Student: The target is the ATP-dependent RNA helicase rhlE from Gammaproteobacteria.

Target sequence: MRALILTPTRELAAQIGENVRDYSKYLNIRSLVVFGGVSINPQMMKLRGGVDVLVATPGRLLDLEHQNAVKLDQIGDSGTG

Starting minibinder: DPVAIYLPELKKLRRRAAKFGGRYDRRLNRIEYLYRRAGDPKVSPREKRSYLRRGFFIIIGVDIEVVAQ

Predicted complex (target, then binder):
Amino acid sequence: MRALILTPTRELAAQIGENVRDYSKYLNIRSLVVFGGVSINPQMMKLRGGVDVLVATPGRLLDLEHQNAVKLDQIGDSGTG
Amino acid sequence: DPVAIYLPELKKLRRRAAKFGGRYDRRLNRIEYLYRRAGDPKVSPREKRSYLRRGFFIIIGVDIEVVAQ
Repeated sequence: MRALILTPTRELAAQIGENVRDYSKYLNIRSLVVFGGVSINPQMMKLRGGVDVLVATPGRLLDLEHQNAVKLDQIGDSGTG
Repeated sequence: DPVAIYLPELKKLRRRAAKFGGRYDRRLNRIEYLYRRAGDPKVSPREKRSYLRRGFFIIIGVDIEVVAQ
């Protein structure tokens, strides 16, 4: 994982995630958007398969960290610069 | 051509960033430079990939800040 982007809402996470996907389309850069209100299991499976850019809301990110699907040591590296 | 795909996306980001009074202009110009270098026919495939990848991480950084405001 090379970038973690925290956003406060599902709507912003979806918007950023769509833009990231458009920018990465031909670069072999894997991205994932995660937020609450959807199943966590597909998100954990994708994270285990390898994700380079993760766009997340805080609540779902903490759920994923509790499941050991992601490590929060990089939360401050992206989106704050 | 991947460059042809990325330049329209950069234009969209410039429009969204315009309301911030040029705050992102230097970084947006750097992204455009990298994408145009990637489109130079004298650039090797390896160099093209490097330019595009650098531009990608800068454009994400700008996009995050623009969206978050």

Tutor: Every structure and outcome here is computed rather than measured, with each effect judged by comparing predicted interfaces.

Student: In the model, do the binder substitutions I59→V and I64→G tighten or loosen the complex?

Tutor: They loosen the modelled complex greatly. In the starting design, our reference, these helix 3 isoleucines both meet the target: I59 lies against its Y23, and I64 against its I5 and I16. The variant cannot be placed reliably. Lost packing or a glycine-weakened helix could be responsible, but the substitutions cannot be judged separately.

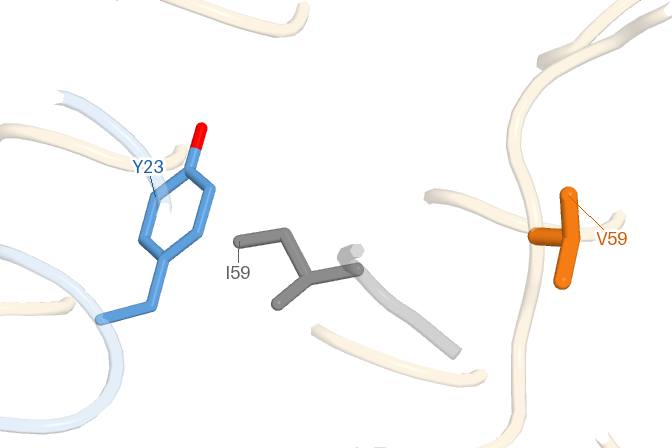
I59→V laid onto the reference pose near target Y23, with the old side chain gray, the new one orange and target residues blue. Each close-up shows one of several predicted models, with close polar atoms joined by dashes; only those that persist from model to model count as bonds in the text.

Student: Is the D63→I variant a weaker or stronger partner for the target?

Tutor: Much weaker, the prediction says. D63, on helix 3, hydrogen-bonds to target N19 and rests against N19 and Y23. Isoleucine's side chain cannot form that bond, which may be why no dependable binding arrangement emerges.

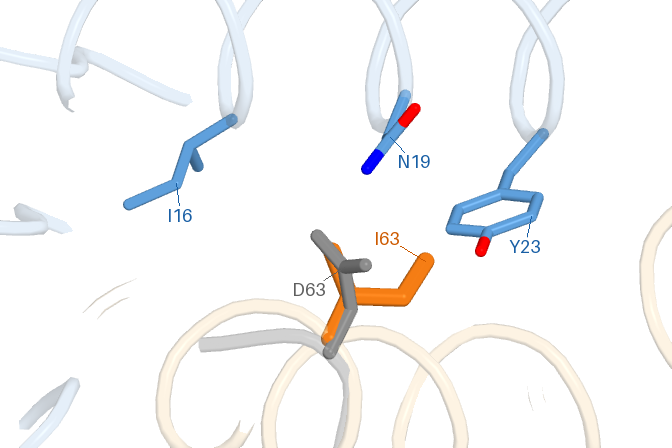
D63→I laid onto the reference pose, with target I16, N19 and Y23.

Student: L52→G: good idea or bad idea for binding?

Tutor: Bad idea; predicted binding drops sharply. L52, on helix 3, makes a leucine-to-leucine contact with target L27. Glycine removes the side chain and favors helices poorly, and either effect could explain why the binder's placement becomes uncertain.

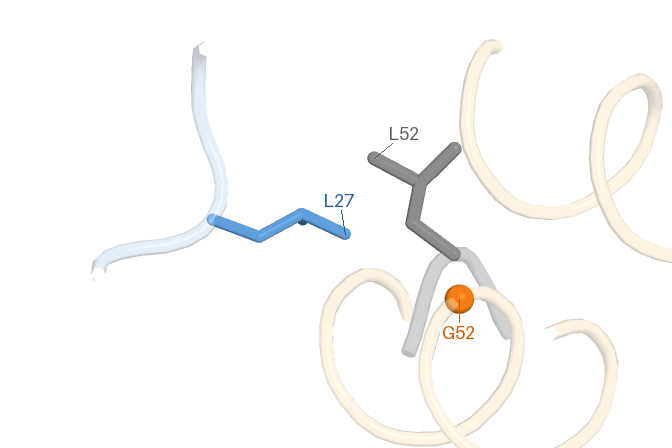
L52→G laid onto the reference pose beside target L27.

Student: Do Y6→N and F56→S together tighten or loosen the complex?

Tutor: They loosen it severely in the model. Y6, on helix 1, hydrogen-bonds to the backbone of target Y23 and touches Y23 and L27. F56, on helix 3, nestles among target V20, Y23, S24, L27, I29 and V53. The variant has no trustworthy pose. A small polar serine seems ill suited to that largely hydrophobic patch, though this round does not isolate it.

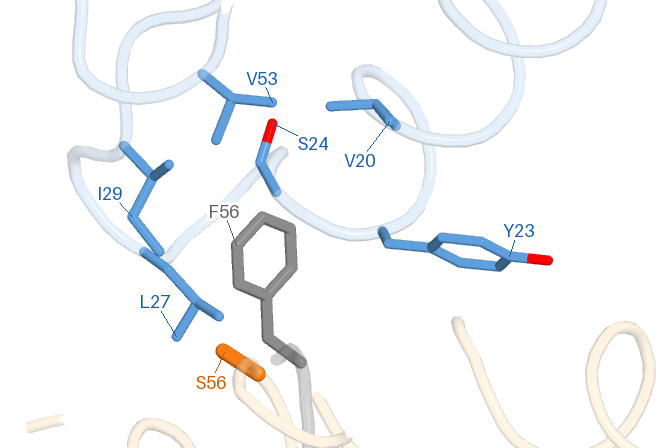
F56→S laid onto the reference pose among target V20, Y23, S24, L27, I29 and V53.

Student: Does I5→H make the binder a weaker or stronger partner?

Tutor: Much stronger, by prediction, and this variant becomes the reference. The binder's I5, on helix 1, only leans on target Y26. Histidine keeps that contact, reaches target K25 and hydrogen-bonds to the backbone of target D22, while binder Y6 loses touch with target L27. The gain plausibly comes from a ring that can both pack and hydrogen-bond where the target's helix gives way to a loop.

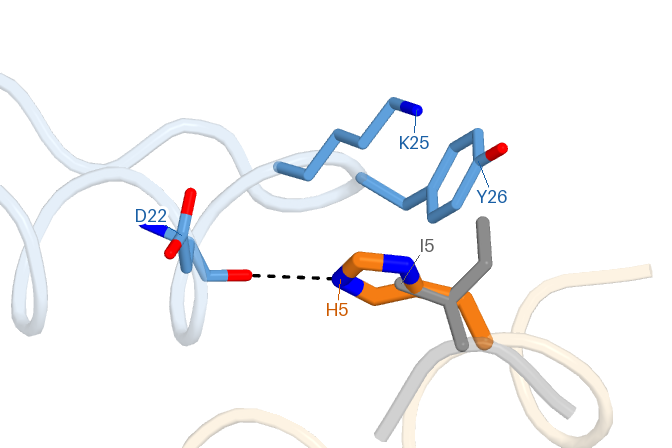
I5→H with target D22, K25 and Y26.

Student: I60→F with V67→S: good idea or bad idea?

Tutor: Bad idea; computed binding falls far below the new reference. On helix 3, I60 only grazes target I5, V20 and Y23, whereas phenylalanine presses against I5 and V20. V67 sits against target L12, whereas serine just brushes L12 and N19. The loss of valine's hydrophobic contact may be costly, or the larger ring may fit awkwardly; the pair leaves that open.

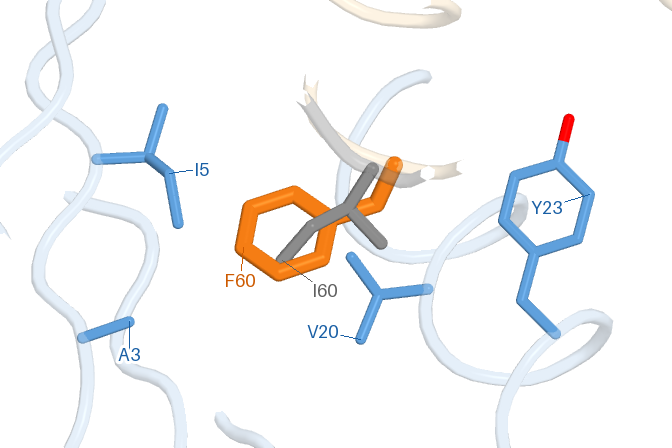
I60→F with target A3, I5, V20 and Y23.

Student: Does R16→E tighten or loosen the complex?

Tutor: Neither; the modelled complex is about as tight, and the reference stays. In the reference, R16 on helix 1 only skims target N19 and Y23, and glutamate makes no lasting contact. This position seems peripheral enough to tolerate a charge reversal.

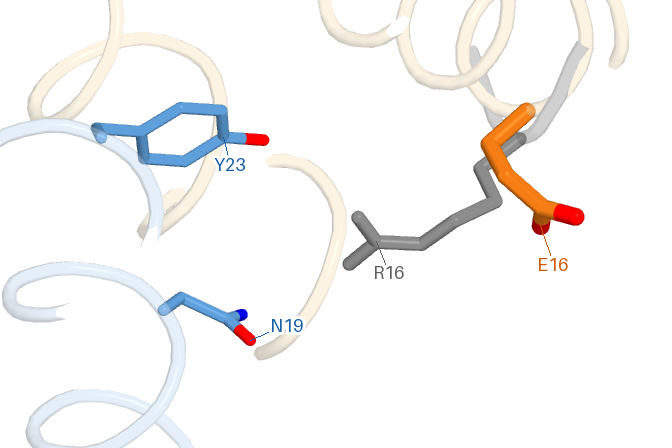
R16→E with target N19 and Y23.

Student: Is the F57→L variant a weaker or stronger partner?

Tutor: Weaker, it appears from the prediction. F57, on helix 3, lies against target R2, while leucine holds no steady contact. An aromatic face suits arginine's flat, charged group, and leucine probably cannot replace it. Binder R53 also ceases to sit near target R2, but any relief from repulsion apparently fails to compensate.

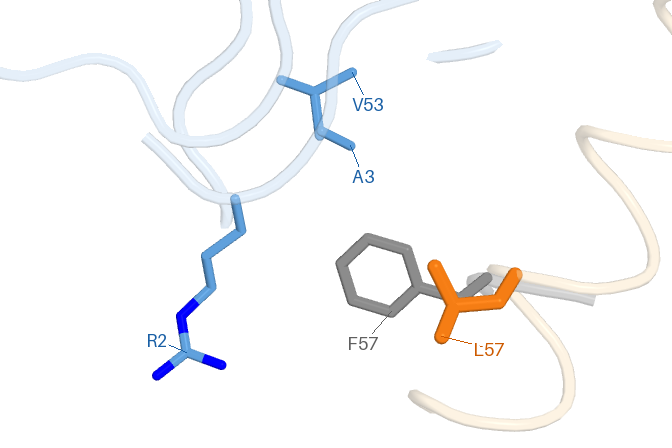
F57→L with target R2, A3 and V53.

Student: L52→G again, now with H5 in the binder: good idea or bad idea?

Tutor: Bad idea; expected binding again falls steeply. The side chain that meets target L27 is gone, and the model cannot settle on a pose. Whatever H5 adds on helix 1 does not seem to cover this loss on helix 3.

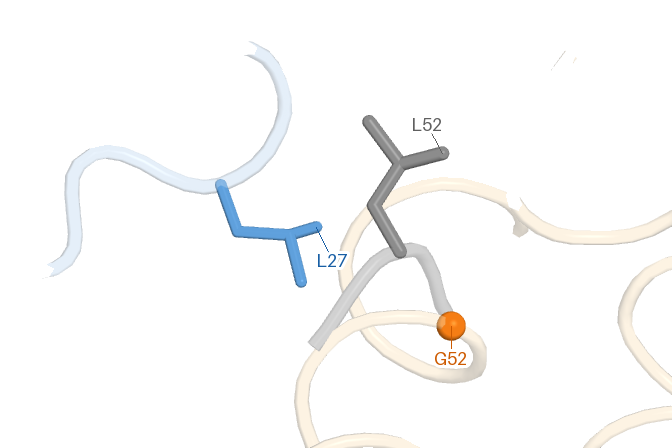
L52→G with target L27.

Student: Do L52→S and D63→I tighten or loosen the complex?

Tutor: They loosen the predicted complex greatly. In the reference, L52 touches target L27, and D63 hydrogen-bonds to both target N19 and Y23. The variant has no reliable placement. It puts a polar group at a hydrophobic contact and a hydrophobic group at a polar one, so both substitutions may contribute.

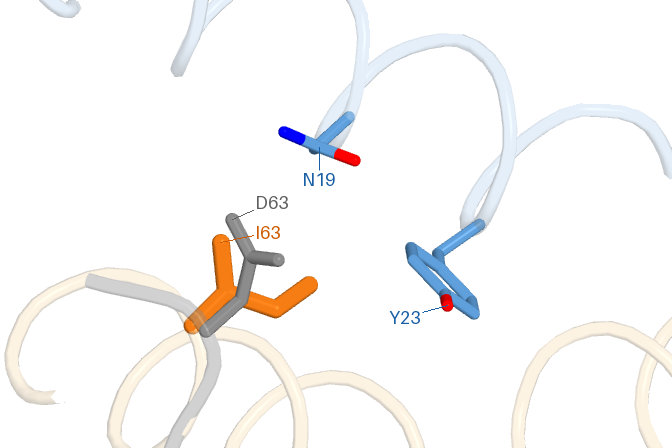
D63→I with target N19 and Y23.

Student: Is the I59→W variant a weaker or stronger partner?

Tutor: Far weaker, according to the model. I59 fits against target Y23, a ring that binder F56 and D63 also touch. Tryptophan may be too bulky for that shared space, although without a credible pose the crowding remains an inference.

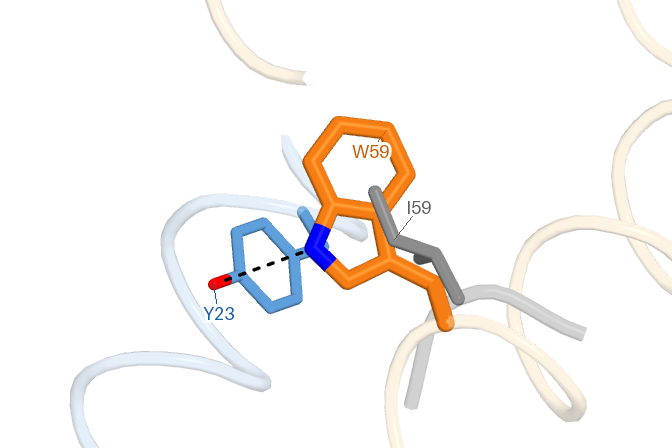
I59→W with target Y23.

Student: D63→L: good idea or bad idea for binding?

Tutor: Bad idea; predicted affinity drops a long way. Leucine still rests against target N19 and Y23, but aspartate's hydrogen bonds to them vanish, and binder I64 loses contact with target I16. Together with D63→I, this suggests that position 63 needs hydrogen bonding as well as packing.

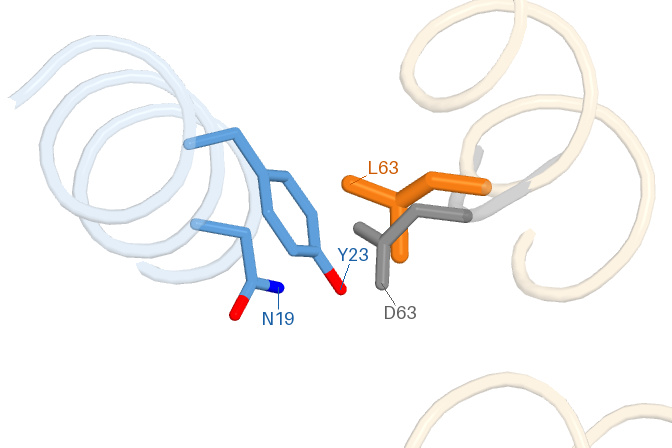
D63→L with target N19 and Y23.

Student: Do Y6→D and P8→R tighten or loosen the complex?

Tutor: They tighten the modelled complex, and both join H5 in the reference. On helix 1, Y6 hydrogen-bonds to the backbone of target Y23, K25 and Y26 and lies against both tyrosines, whereas aspartate hardly reaches Y23. Neither proline nor arginine at position 8 keeps a target contact. Those local changes do not explain the gain. Binder F57 does pick up target V53, so the binder may settle differently, but neither substitution can take the credit alone.

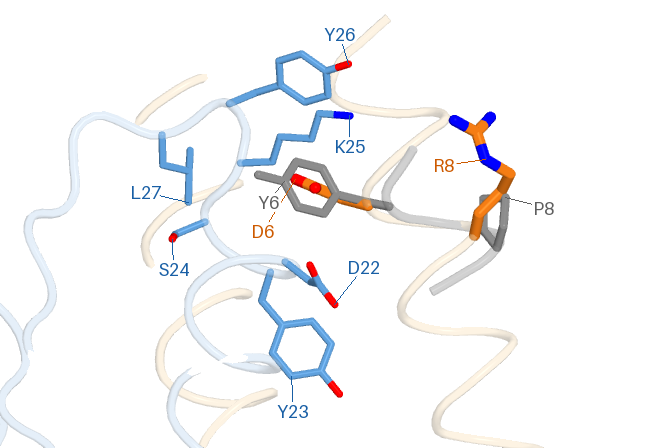
Y6→D and P8→R with target D22, Y23, S24, K25, Y26 and L27.

Student: Is the I64→Q variant a weaker or stronger partner?

Tutor: Stronger, the model suggests, so Q64 is carried into the reference. I64 touches target I5, I16 and G81, and glutamine keeps only I5. Meanwhile binder I60 gains packing against target I5, and binder R53 loses it against target I29. Glutamine is flexible and comfortable in helices, so it may let helix 3 seat better, though the contacts give no clear explanation.

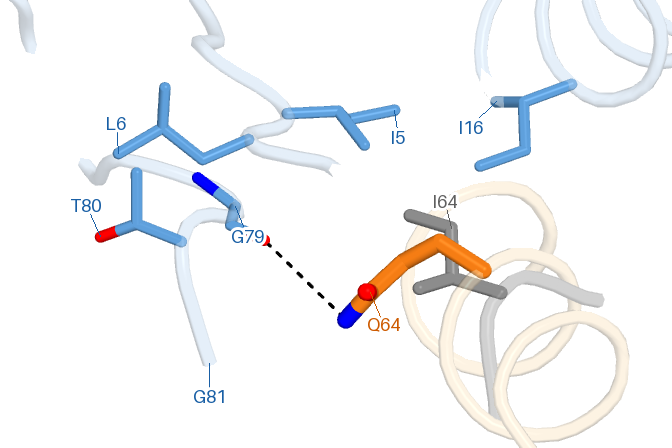
I64→Q with target I5, L6, I16, G79, T80 and G81.

Student: E9→H: good idea or bad idea for binding?

Tutor: Neither, really. Predicted binding holds steady, and the reference keeps E9. This helix 1 glutamate lies against target Y23, close to the similarly negative D22. Histidine removes that charge pairing and touches both residues, while binder F57 gains target I29. The contacts look better, so they do not account for the level outcome.

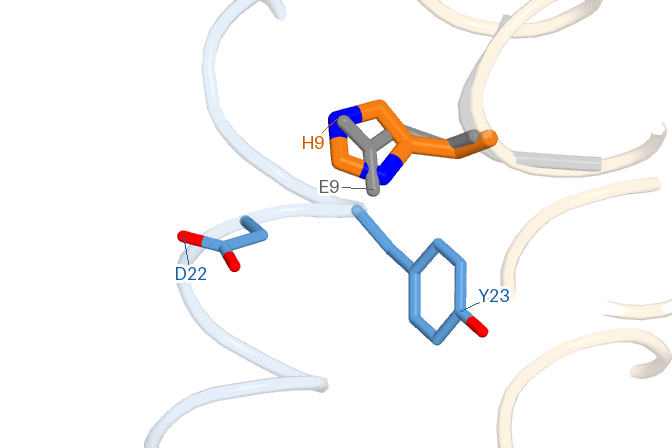
E9→H with target D22 and Y23.

Student: Does R53→D tighten or loosen the complex?

Tutor: Neither; the computed complex holds about as well, so R53 stays. On helix 3, it puts a positive charge near target R2. Aspartate turns that into a salt bridge, and binder F57 again gains target I29. Perhaps water competes for these charges, leaving the bridge little net value.

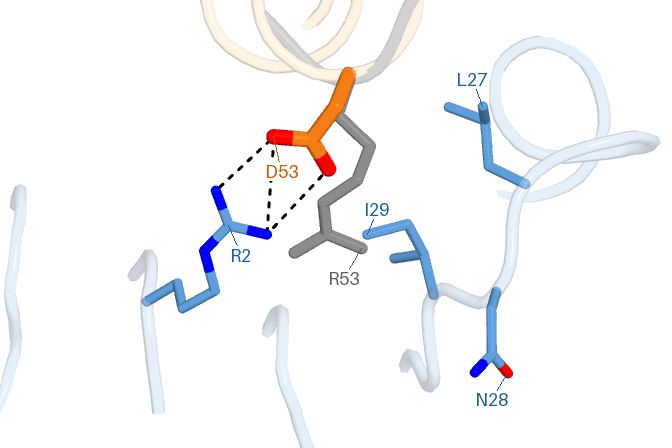
R53→D with target R2, L27, N28 and I29.

Student: Is the variant with L13→V and I59→R a weaker or stronger partner?

Tutor: Much weaker, by prediction. L13, on helix 1, only grazes target Y23, while I59 rests against it. The variant cannot be positioned with confidence. A long, charged arginine may fit poorly in isoleucine's place, in keeping with the other rounds at position 59, but valine could also unsettle helix 1.

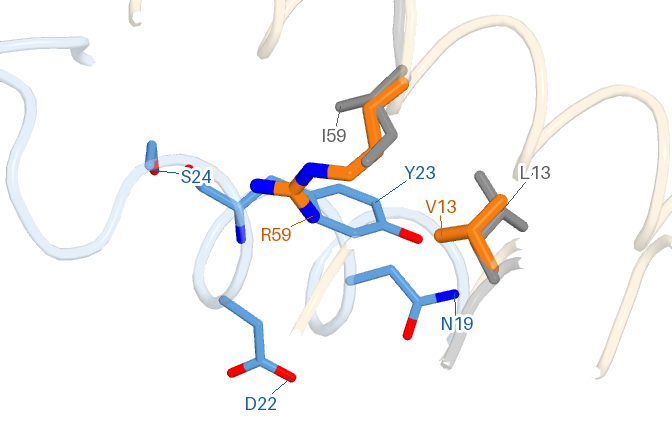
I59→R and L13→V laid onto the reference pose, with target N19, D22, Y23 and S24.

Student: Which design comes out best overall?

Tutor: The one carrying I5→H, Y6→D, P8→R and I64→Q. It ranks far above the start, and its interface is predicted with confidence.

Its sequence: DPVAHDLRELKKLRRRAAKFGGRYDRRLNRIEYLYRRAGDPKVSPREKRSYLRRGFFIIIGVDQEVVAQ

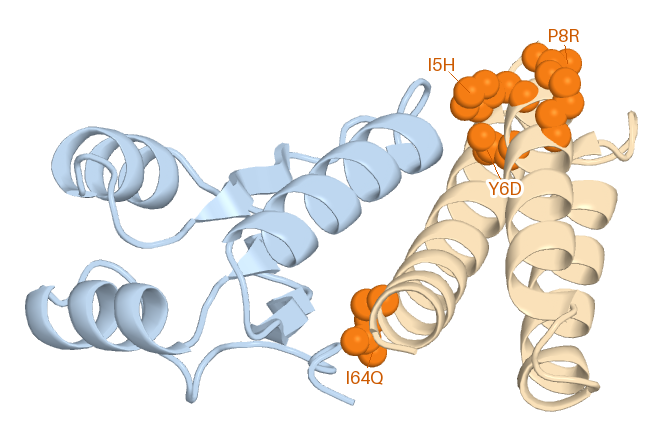
The whole final complex, with the target pale blue, the binder pale orange and side chains that differ from the start as orange spheres.

Student: What does this target want from a binder?

Tutor: The predictions favor a hydrophobic face on helix 3: L52 against target L27, F56 in the patch around target V20, Y23 and I29, and a medium-sized I59 against target Y23. They prefer an aromatic ring at 57, beside target R2, and a hydrogen-bonding aspartate at 63 for target N19 and Y23. I60 and V67 extend the face toward target I5 and I16, although they, like F56, are only changed in paired substitutions. At 64, glutamine is preferred to isoleucine.

On helix 1, the predictions favor histidine at 5, bonding to the backbone of target D22 and packing against K25 and Y26, along with binder D6 and R8 as a pair. The charge changes tried at binder positions 9, 16 and 53 make little difference. What the predictions advise against is stripping the side chain from 52, trading the ring at 57 for leucine, adding bulk at 59, or making 63 hydrophobic.